# Side-chain swaps in a minibinder against bacterial peptide deformylase

Target, bacterial peptide deformylase: MAVRAIVVYPHPVLTTPTREVETVDDDLRALVDDMIETMRAERGVGLAANQVGQSVRLMVVDVSAGEDPEALTVLVNPRVVETSGRQNGEEGCLSFPGIFENITRPQRVVVEATRLDGQSVRVEGEDFFARALLHEIDHLDGIVFLQRMSPLKRRLVQRQIRRLEQAGQWPESVMPDATASTEG

Starting minibinder: MSEEEREREELIREVRREFLRLKREGGDDSEIRERIRELFEEARARGIPLSELPGRPEFREFMEAIRSGLSPEARSAVQAILFRLLGLRL

In silico complex, binder last:
């Protein structure tokens, strides 16, 4: 069980749709364990597998930030089947350190997915949970939250990131093949 | 209990009291949201360490009060702001 490096924008793994999981096996379960540890260590309430360099359709969400074991949601091959309502609120993303913007999302979402035990599941989310689910599913579709901003805000944020890069204040993405593995 | 833990507990109790007061006085959701943001930003500016708050029972009680006392849209917005101020991200 190991904390993995977070991949930051503009690494191409973040804008490439993930590959569907064919089999829920022990390698996938080990990745889930690492993703949960990474989410906790990085102080996230959601994480998609491509944010740790693994282009597979797998995500974790825990809006309780570890306070309620029943709030931990692990979804394999999630698909949005229904949305309704609207909400506007700030989003931040582990792959965009220090960037926060208001993002409009459906207020409610229904997601179909597979659990780690192989069973189908239907998850209904409202409010912040819906926002978290949709944010992570976007990642798995190769969509970063910049693309949910207005064209003007998107340009301003991209310029901000370029300034931080030029000043040496934006993290350099770790190449996936440079990631150290630790046997737990 | 350490001095920092005591400060965090007192902060959360103060924020909860202020939330409940504004609800009783008929404050609308926008005013309550902004006041809560201000209290946490002020505490952060004073150097009160906020990173351990999600693990505290008093924080859980406060989040439950918000959930029951605000419209769905307003509680979602407050939760997003609080998570940002606590350093939590999607």
């Amino acid at each position: 069980m190991a904390v993995r490096a977070i991949v930051v924008y503009p690494h191409p793994v973040l804008t490439t749709p993930t590959r569907e999981v064919e089999t829920v096996d022990d390698d996938l379960r080990a990745l889930v364990d690492d993703m949960i540890e990474t989410m906790r260590a990085e102080r996230g309430v959601g994480l998609a597998a491509n944010q740790v360099g693994q282009s597979v359709r797998l995500m974790v969400v825990d809006v309780s930030a570890g306070e309620d074991p029943e709030a931990l949601t692990v979804l394999v091959n999630p698909r949005v089947v229904e949305t309704s309502g609207r909400q506007n609120g700030e989003e931040g993303c582990l792959s965009f350190p220090g960037i926060f913007e208001n993002i409009t999302r459906p207020q409610r979402v229904v997601v179909e997915a597979t659990r780690l035990d192989g069973q189908s599941v239907r998850v209904e989310g409202e409010d912040f949970f819906a926002r978290a689910l949709l944010h992570e599913i976007d990642h798995l579709d190769g969509i970063v939250f910049l693309q949910r901003m207005s064209p003007l805000k998107r340009r301003l944020v991209q310029r901000q990131i370029r300034r931080l890069e030029q000043a040496g204040q934006w993290p350099e993405s770790v190449m996936p093949d440079a990631t150290a593995s630790t046997e737990g | 209990m350490s001095e920092e833990e005591r400060e965090r507990e007192e902060l959360i109790r103060e924020v909860r009291r202020e939330f409940l007061r504004l609800k009783r006085e008929g404050g609308d959701d926008s005013e309550i949201r902004e006041r809560i943001r201000e209290l946490f930003e002020e505490a952060r500016a004073r150097g009160i360490p906020l990173s351990e708050l999600p693990g505290r029972p008093e924080f859980r009680e406060f989040m439950e009060a918000i959930r029951s006392g605000l419209s769905p849209e307003a509680r979602s917005a407050v939760q997003a702001i609080l998570f940002r101020l606590l350093g939590l991200r999607l």

Every structure and binding outcome described here came from computation rather than experiment.

## Design 1: G87->Q + L90->E

With G87->Q + L90->E, the binder underperformed the starting design in silico. Both swaps lay in its C-terminal loop, where L90 had nestled among target E91, F128, R131, A132 and H135 while its backbone hydrogen-bonded to target G92 and L94. Binder G87 had only grazed target R43. The variant could not be placed reliably on the target. Burying a negative charge beside target E91 was a plausible cause, although losing the flexible glycine may also have mattered.

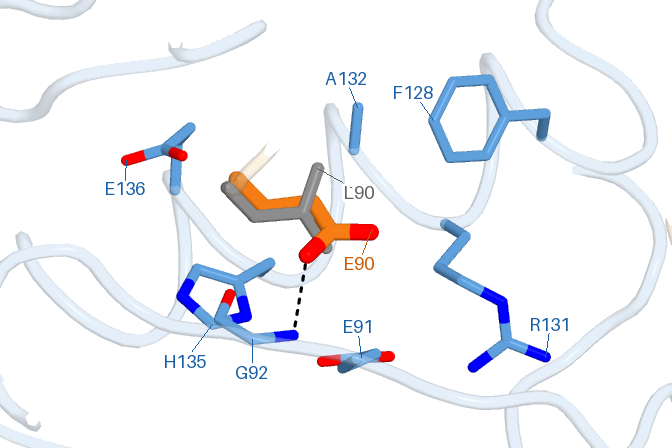
The L90->E swap, with the old side chain in gray, the new one in orange, and target residues including E91, F128 and H135 in blue. Each close-up shows one of several predicted models, with close polar atoms joined by dashes; the text follows the consensus of the predictions, so the two can differ.

## Design 2: S51->Q + F59->P + L88->F + R89->G

The modelled interface deteriorated when S51->Q + F59->P + L88->F + R89->G was applied to the starting design. In the binder's tail, L88 had rested on target R43, V45 and A65, and R89 had paired its backbone with target R43 and V45 while lying against target C93, L94 and F100. Binder S51 in helix 3 and F59 in helix 4 had made little or no contact. No dependable pose emerged. Glycine may have loosened the tail, or proline may have disrupted helix 4.

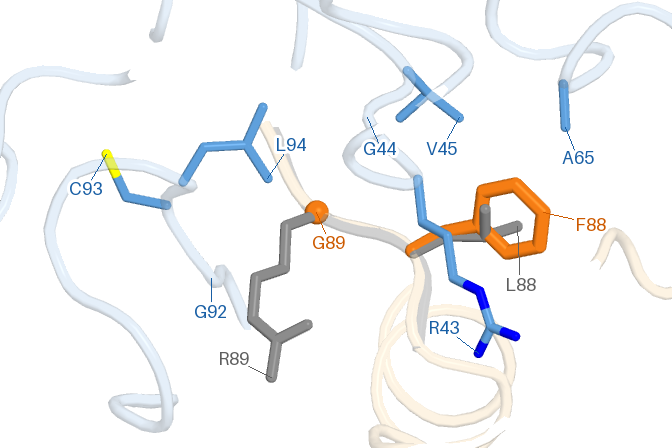
R89->G and L88->F beside target R43, V45, A65, C93 and L94.

## Design 3: P54->G + R60->Y + Q79->R + I81->L

The combination P54->G + R60->Y + Q79->R + I81->L underperformed in silico, leaving the starting sequence as the best design so far. Of these binder residues, only Q79 in helix 5 had made substantial contact, against target F128. P54 had brushed target E67, I81 had brushed target E90, and R60 had lacked a steady partner. The variant's placement was too uncertain to trace the loss to any one swap.

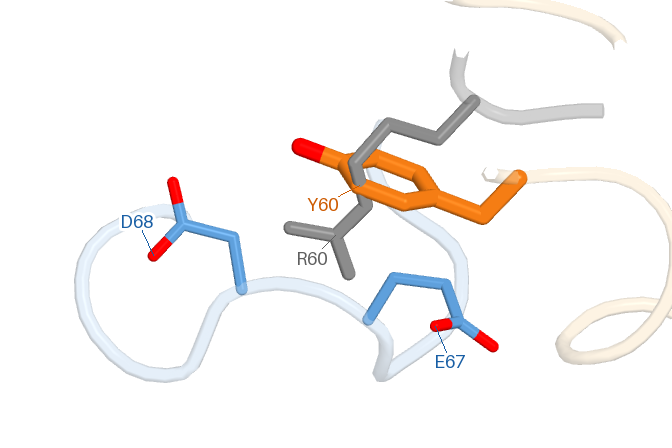
R60->Y, shown with target E67 and D68.

## Design 4: G55->K

G55->K improved the modelled interface and was carried forward. Glycine in binder helix 3 had scarcely reached target E67, whereas lysine lay against it. Elsewhere, binder R75 gained a salt bridge to target E126 and packing against target D127. A long, positive side chain probably suited the acidic neighbour, although the lysine formed no salt bridge itself. It may also have steadied the helix, since lysine favors helices more than glycine does.

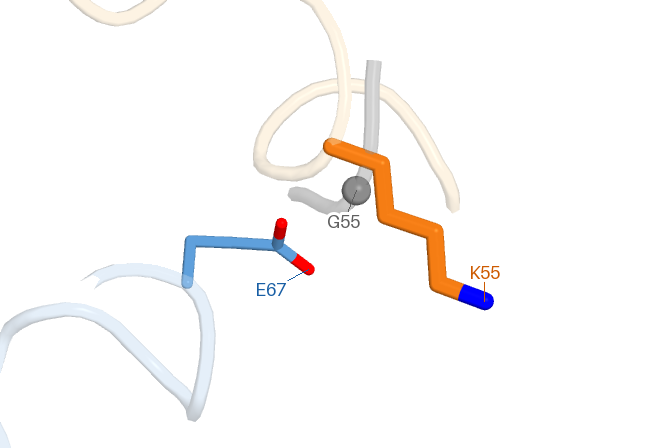
G55->K next to target E67.

## Design 5: S51->R + S76->G

The design carrying S51->R + S76->G outperformed the best design so far in silico, and both swaps were kept. In helix 3, binder R51 leaned on target R43, which serine had hardly touched. This brought like charges close, but arginines can stack despite their repulsion. In helix 5, binder G76 gave up serine's hydrogen bond to target Q87 and its contact with target D127, while binder A80 gained contact with target G89. The added packing may have outweighed those costs, though neither swap was tested alone.

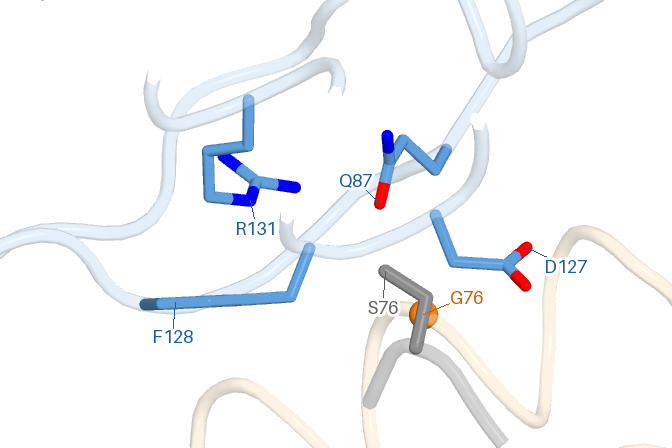
S76->G with target Q87, D127, F128 and R131.

## Design 6: R67->Y

After R67->Y, the modelled interface deteriorated sharply. Binder R67 had reached from helix 4 to form a salt bridge with target D127, and with tyrosine there the binder had no trustworthy pose. A neutral ring cannot replace that charge pairing, which suggested that the bridge helped position the binder. Arginine stayed.

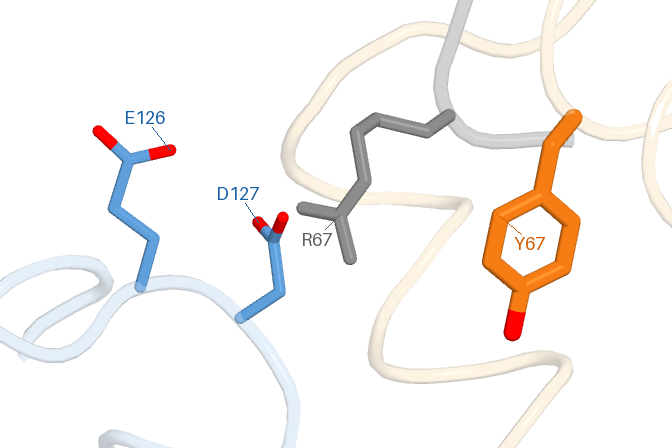
R67->Y near target E126 and D127.

## Design 7: R75->K

The R75->K design underperformed in silico and was set aside. Binder R75, in helix 5, had formed salt bridges with target E126 and D127. Lysine still touched D127 but bridged to neither. Positive charge alone was apparently insufficient: this acidic patch probably needed the reach and broad hydrogen-bonding head of arginine.

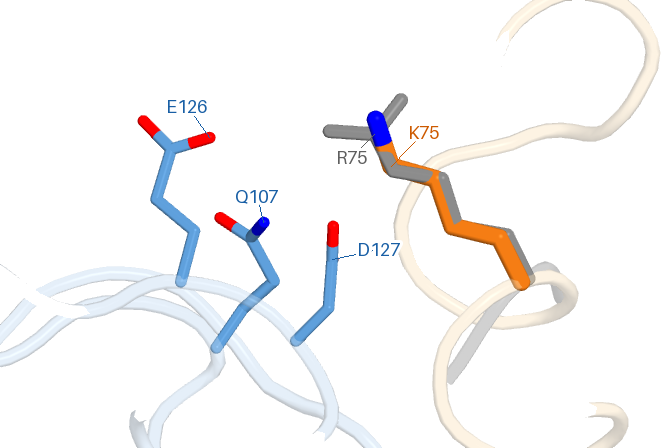
R75->K with target Q107, E126 and D127.

## Design 8: Q79->Y

Q79->Y made the modelled interface deteriorate severely, so glutamine was retained. Binder Q79 had both rested on target F128 and hydrogen-bonded to its backbone. Tyrosine contacted target D127 and F128 but lost that bond. Along the same helix, binder A80 came away from target F128, and binder F83 from target V63. The bulky ring probably pushed helix 5 out of its close fit, and a new backbone hydrogen bond between binder K55 and target E67 did not compensate.

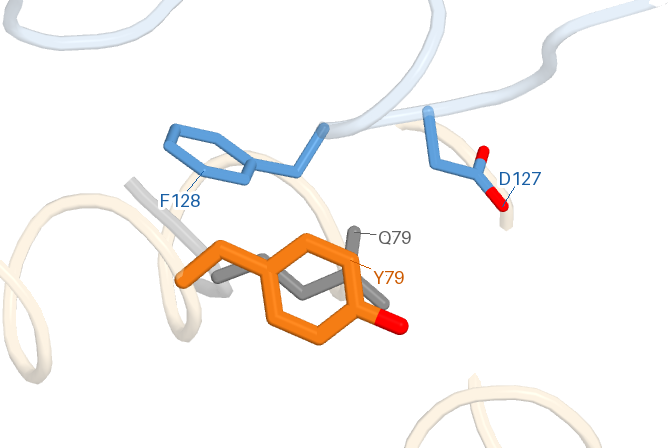
Q79->Y beside target D127 and F128.

## Design 9: A77->S + L86->M

With A77->S + L86->M, the binder outperformed the best design so far by a wide margin in silico, and both helix 5 swaps were carried forward. Binder A77 had skimmed target N88 and G89, and serine skimmed only N88. Binder M86 kept the backbone hydrogen bond to target R43 that leucine had made. These contacts did not explain so large a gain, and the credit could not be divided between the swaps.

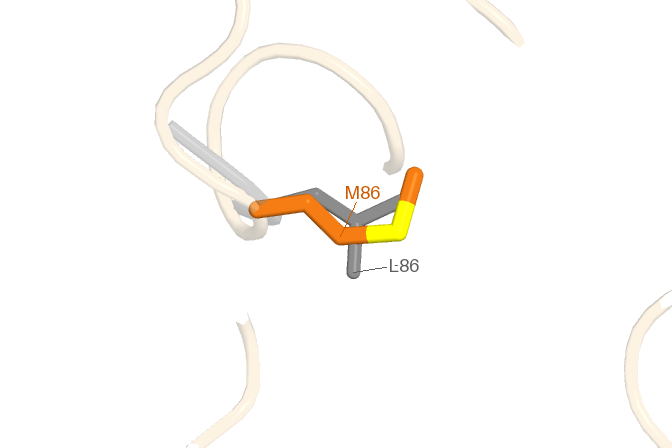
L86->M, with no target residue near enough to be drawn.

## Design 10: R75->K + Q79->P + F83->W + L90->I

The set R75->K + Q79->P + F83->W + L90->I underperformed heavily in silico and was dropped. Each replaced binder residue had engaged the target: R75 at E126 and D127, Q79 at F128, F83 on the hydrophobic patch of V45, V63 and F128, and L90 in the pocket by H135. No reliable pose remained. Lysine at 75 had already been unfavorable alone, and proline probably distorted helix 5. The effects of the larger tryptophan and the β-branched isoleucine could not be separated from these.

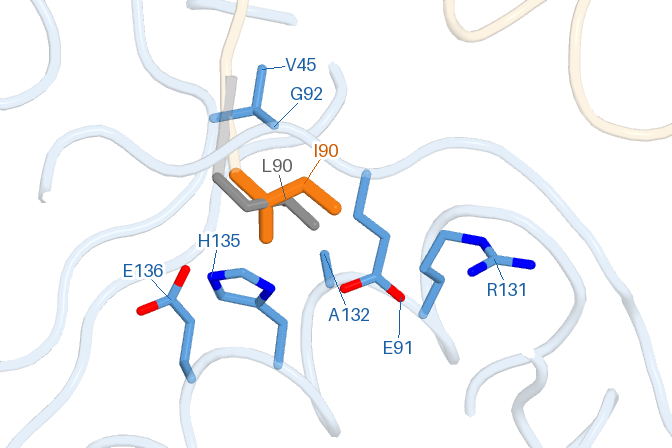
L90->I among target V45, E91, R131, A132 and H135.

## Design 11: P72->A + R89->E

The modelled interface deteriorated with P72->A + R89->E, and neither swap was kept. In the loop before helix 5, binder A72 touched target Q107 as proline had. Binder E89 preserved the backbone pairing with target R43 and V45 and the contacts with target L94 and F100, but no longer lay against target G92. The shorter, negative side chain may have suited this acidic region of the target less well, or alanine may have relaxed a loop that proline had stiffened.

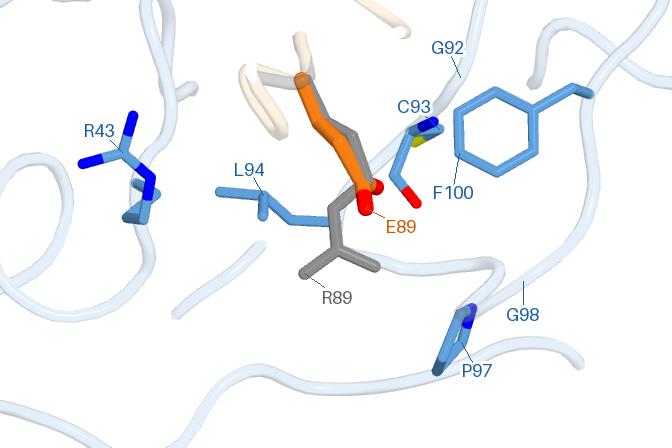
R89->E with target R43, G92, C93, L94 and F100.

## Design 12: V78->L

V78->L left the modelled interface about as good as before and was not adopted. Neither side chain at this helix 5 position made steady contact with the target. Neighbouring binder Q79 shifted its packing from target F128 to D127, apparently at little net cost.

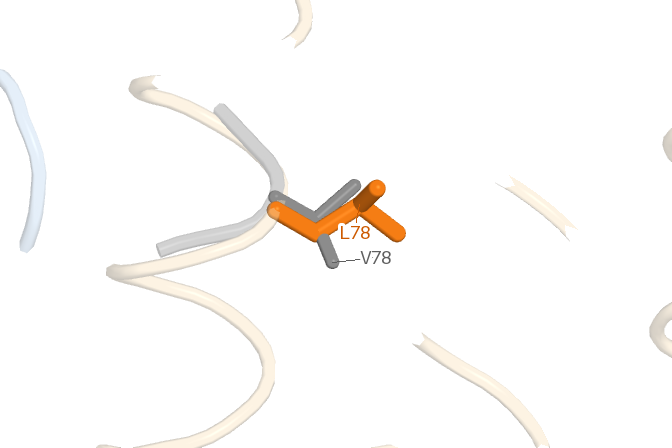
V78->L, with no target residue within drawing distance.

## Design 13: G27->A + P54->I + Q79->E + L88->F

Together, G27->A + P54->I + Q79->E + L88->F improved the modelled interface, and all were carried forward. In helix 3, binder I54 settled against target S64, whereas proline had only grazed target E67. Binder F88 put a larger hydrophobic surface on leucine's partners, target R43, V45 and A65. Binder E79, similar in shape to glutamine, retained the packing and hydrogen bond at target F128 despite the nearby negative charge of target D127. Binder A27 sat in a loop without steady target contact.

Binder R51 and M86 lost backbone hydrogen bonds to target R43. Better packing at 54 or 88 may have offset this, but no swap was isolated.

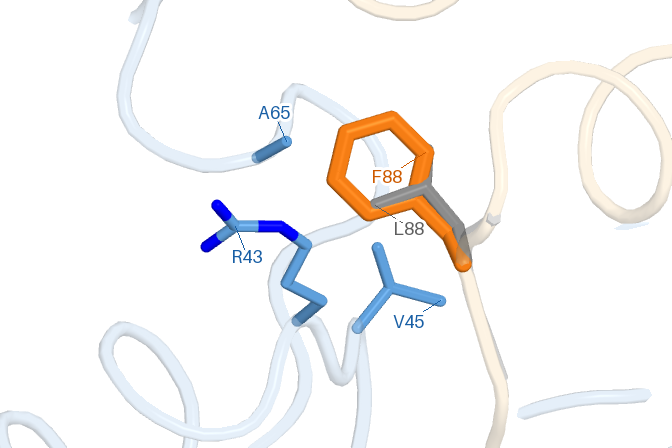
L88->F against target R43, V45 and A65.

## Design 14: R60->K

The R60->K design performed about level with the best design so far in silico, and arginine stayed. Neither residue at this helix 4 position had a lasting target contact. Exchanging one positive side chain for another there presumably changed little that the target could sense.

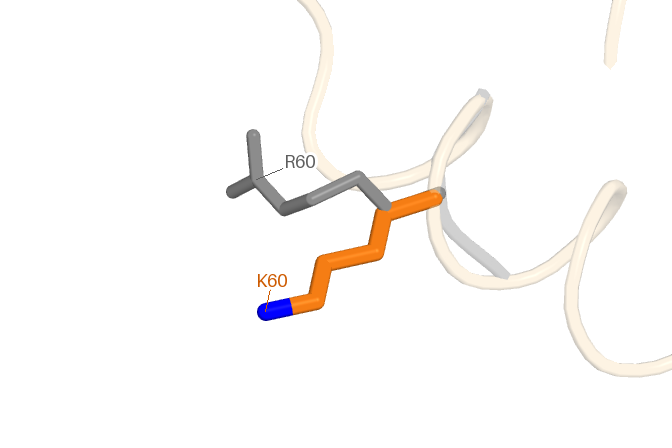
R60->K, with no target residue close enough to appear.

## Design 15: K55->F + E73->H + E79->I + L90->A

Under K55->F + E73->H + E79->I + L90->A, the modelled interface deteriorated greatly, and the swaps were discarded. The binder shifted on the target. Its residue 55 moved from target E67 to R43, and its residue 79 from target F128 to S64. Binder H73, in a loop, hydrogen-bonded to target D68, while binder R51 left target R43 for a salt bridge with target E90.

Binder A90 kept its backbone bonds to target G92 and L94 and added others to target Q51 and H135, but it packed only against target G46 and H135. An underfilled pocket and the lost hold on target F128 were plausible causes, though the shift obscured individual effects.

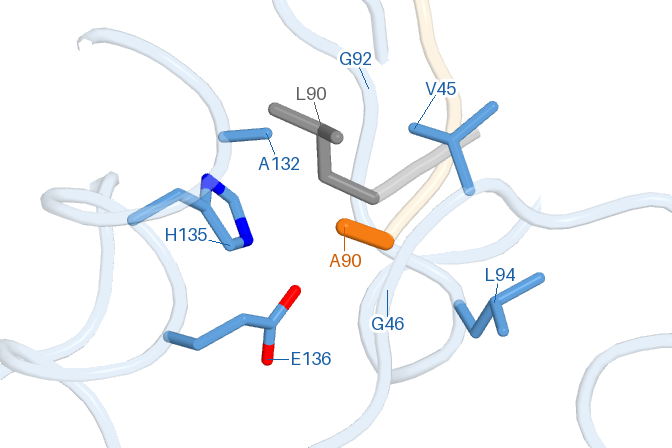
L90->A with target G46, G92, L94, A132 and H135.

## Design 16: P49->N

The P49->N design outperformed the best design so far in silico and replaced it. Neither residue in this binder loop touched the target steadily. However, binder R51 and M86 regained their backbone hydrogen bonds to target R43, and binder I54 gained contact with target E67, while binder R84 lost packing against target E90. The benefit was probably indirect, with the removal of a rigid proline letting the adjacent helix 3 settle differently.

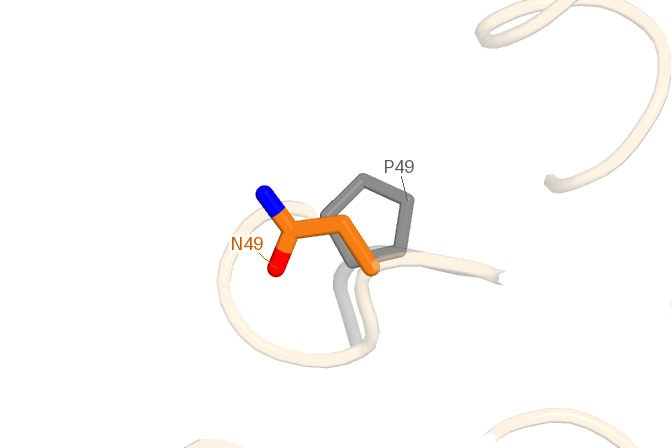
P49->N, with no target residue near enough to show.

## Design 17: P72->V + E79->I + F83->Y + L90->Q

P72->V + E79->I + F83->Y + L90->Q made no appreciable difference in silico and was not carried forward. Binder V72 still met target Q107, and binder I79 rested on target F128 without the former hydrogen bond. Binder Y83 kept phenylalanine's contacts and added a hydrogen bond to the backbone of target V63. Binder Q90 occupied leucine's pocket, losing the backbone bond to target L94 but adding a side-chain bond to target G92.

Elsewhere, the losses included binder R75's salt bridge to target E126 and binder S77's hydrogen bond to target N88. Gains and losses may have cancelled, so the individual swaps were not necessarily neutral.

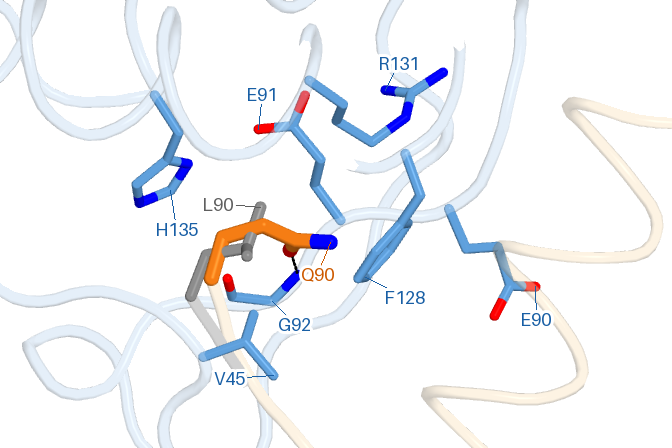
L90->Q among target E91, G92, F128, R131 and H135.

## The resulting minibinder

Design 16 was the best overall, carrying G27->A + P49->N + S51->R + P54->I + G55->K + S76->G + A77->S + Q79->E + L86->M + L88->F. It far outperformed the start in silico, and its interface was predicted with confidence.

Final sequence: MSEEEREREELIREVRREFLRLKREGADDSEIRERIRELFEEARARGINLRELIKRPEFREFMEAIRSGLSPEARGSVEAILFRLMGFRL

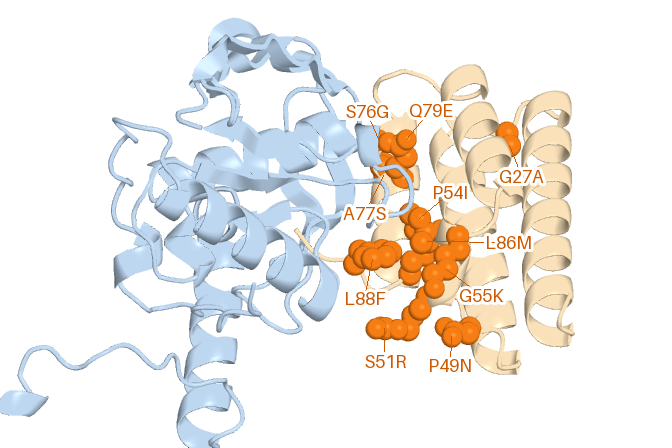
The whole final complex, with the target in pale blue, the binder in pale orange, and side chains that differ from the start as orange spheres.

## What this target wants from a binder

The predictions favored an interface carried by binder helix 5 and the tail. Hydrophobic binder residues F83 and F88 covered the surface around target V45, while the backbone of binder R89 and L90 paired with target R43, V45, G92 and L94. Leucine at 90 filled the pocket by target H135, and glutamine appeared tolerable. Designs with glutamate, isoleucine or alanine there, or with glycine or glutamate at 89, fared worse, though always alongside other swaps.

Single swaps gave the clearest guidance. The models favored arginine at binder 67 and 75, facing target E126 and D127, and lysine over glycine at binder 55, beside target E67. Tyrosine at 67 or 79 and lysine at 75 were the choices to avoid. At binder 79, glutamine or glutamate fitted against target F128, and isoleucine was accommodated in one combination.

Binder R37 and R84 formed predicted salt bridges with target E90 but were never varied. The predictions also favored binder R51 with G76, S77 with M86, and asparagine over proline at 49, whereas the designs that introduced proline into a helix both lost a reliable pose.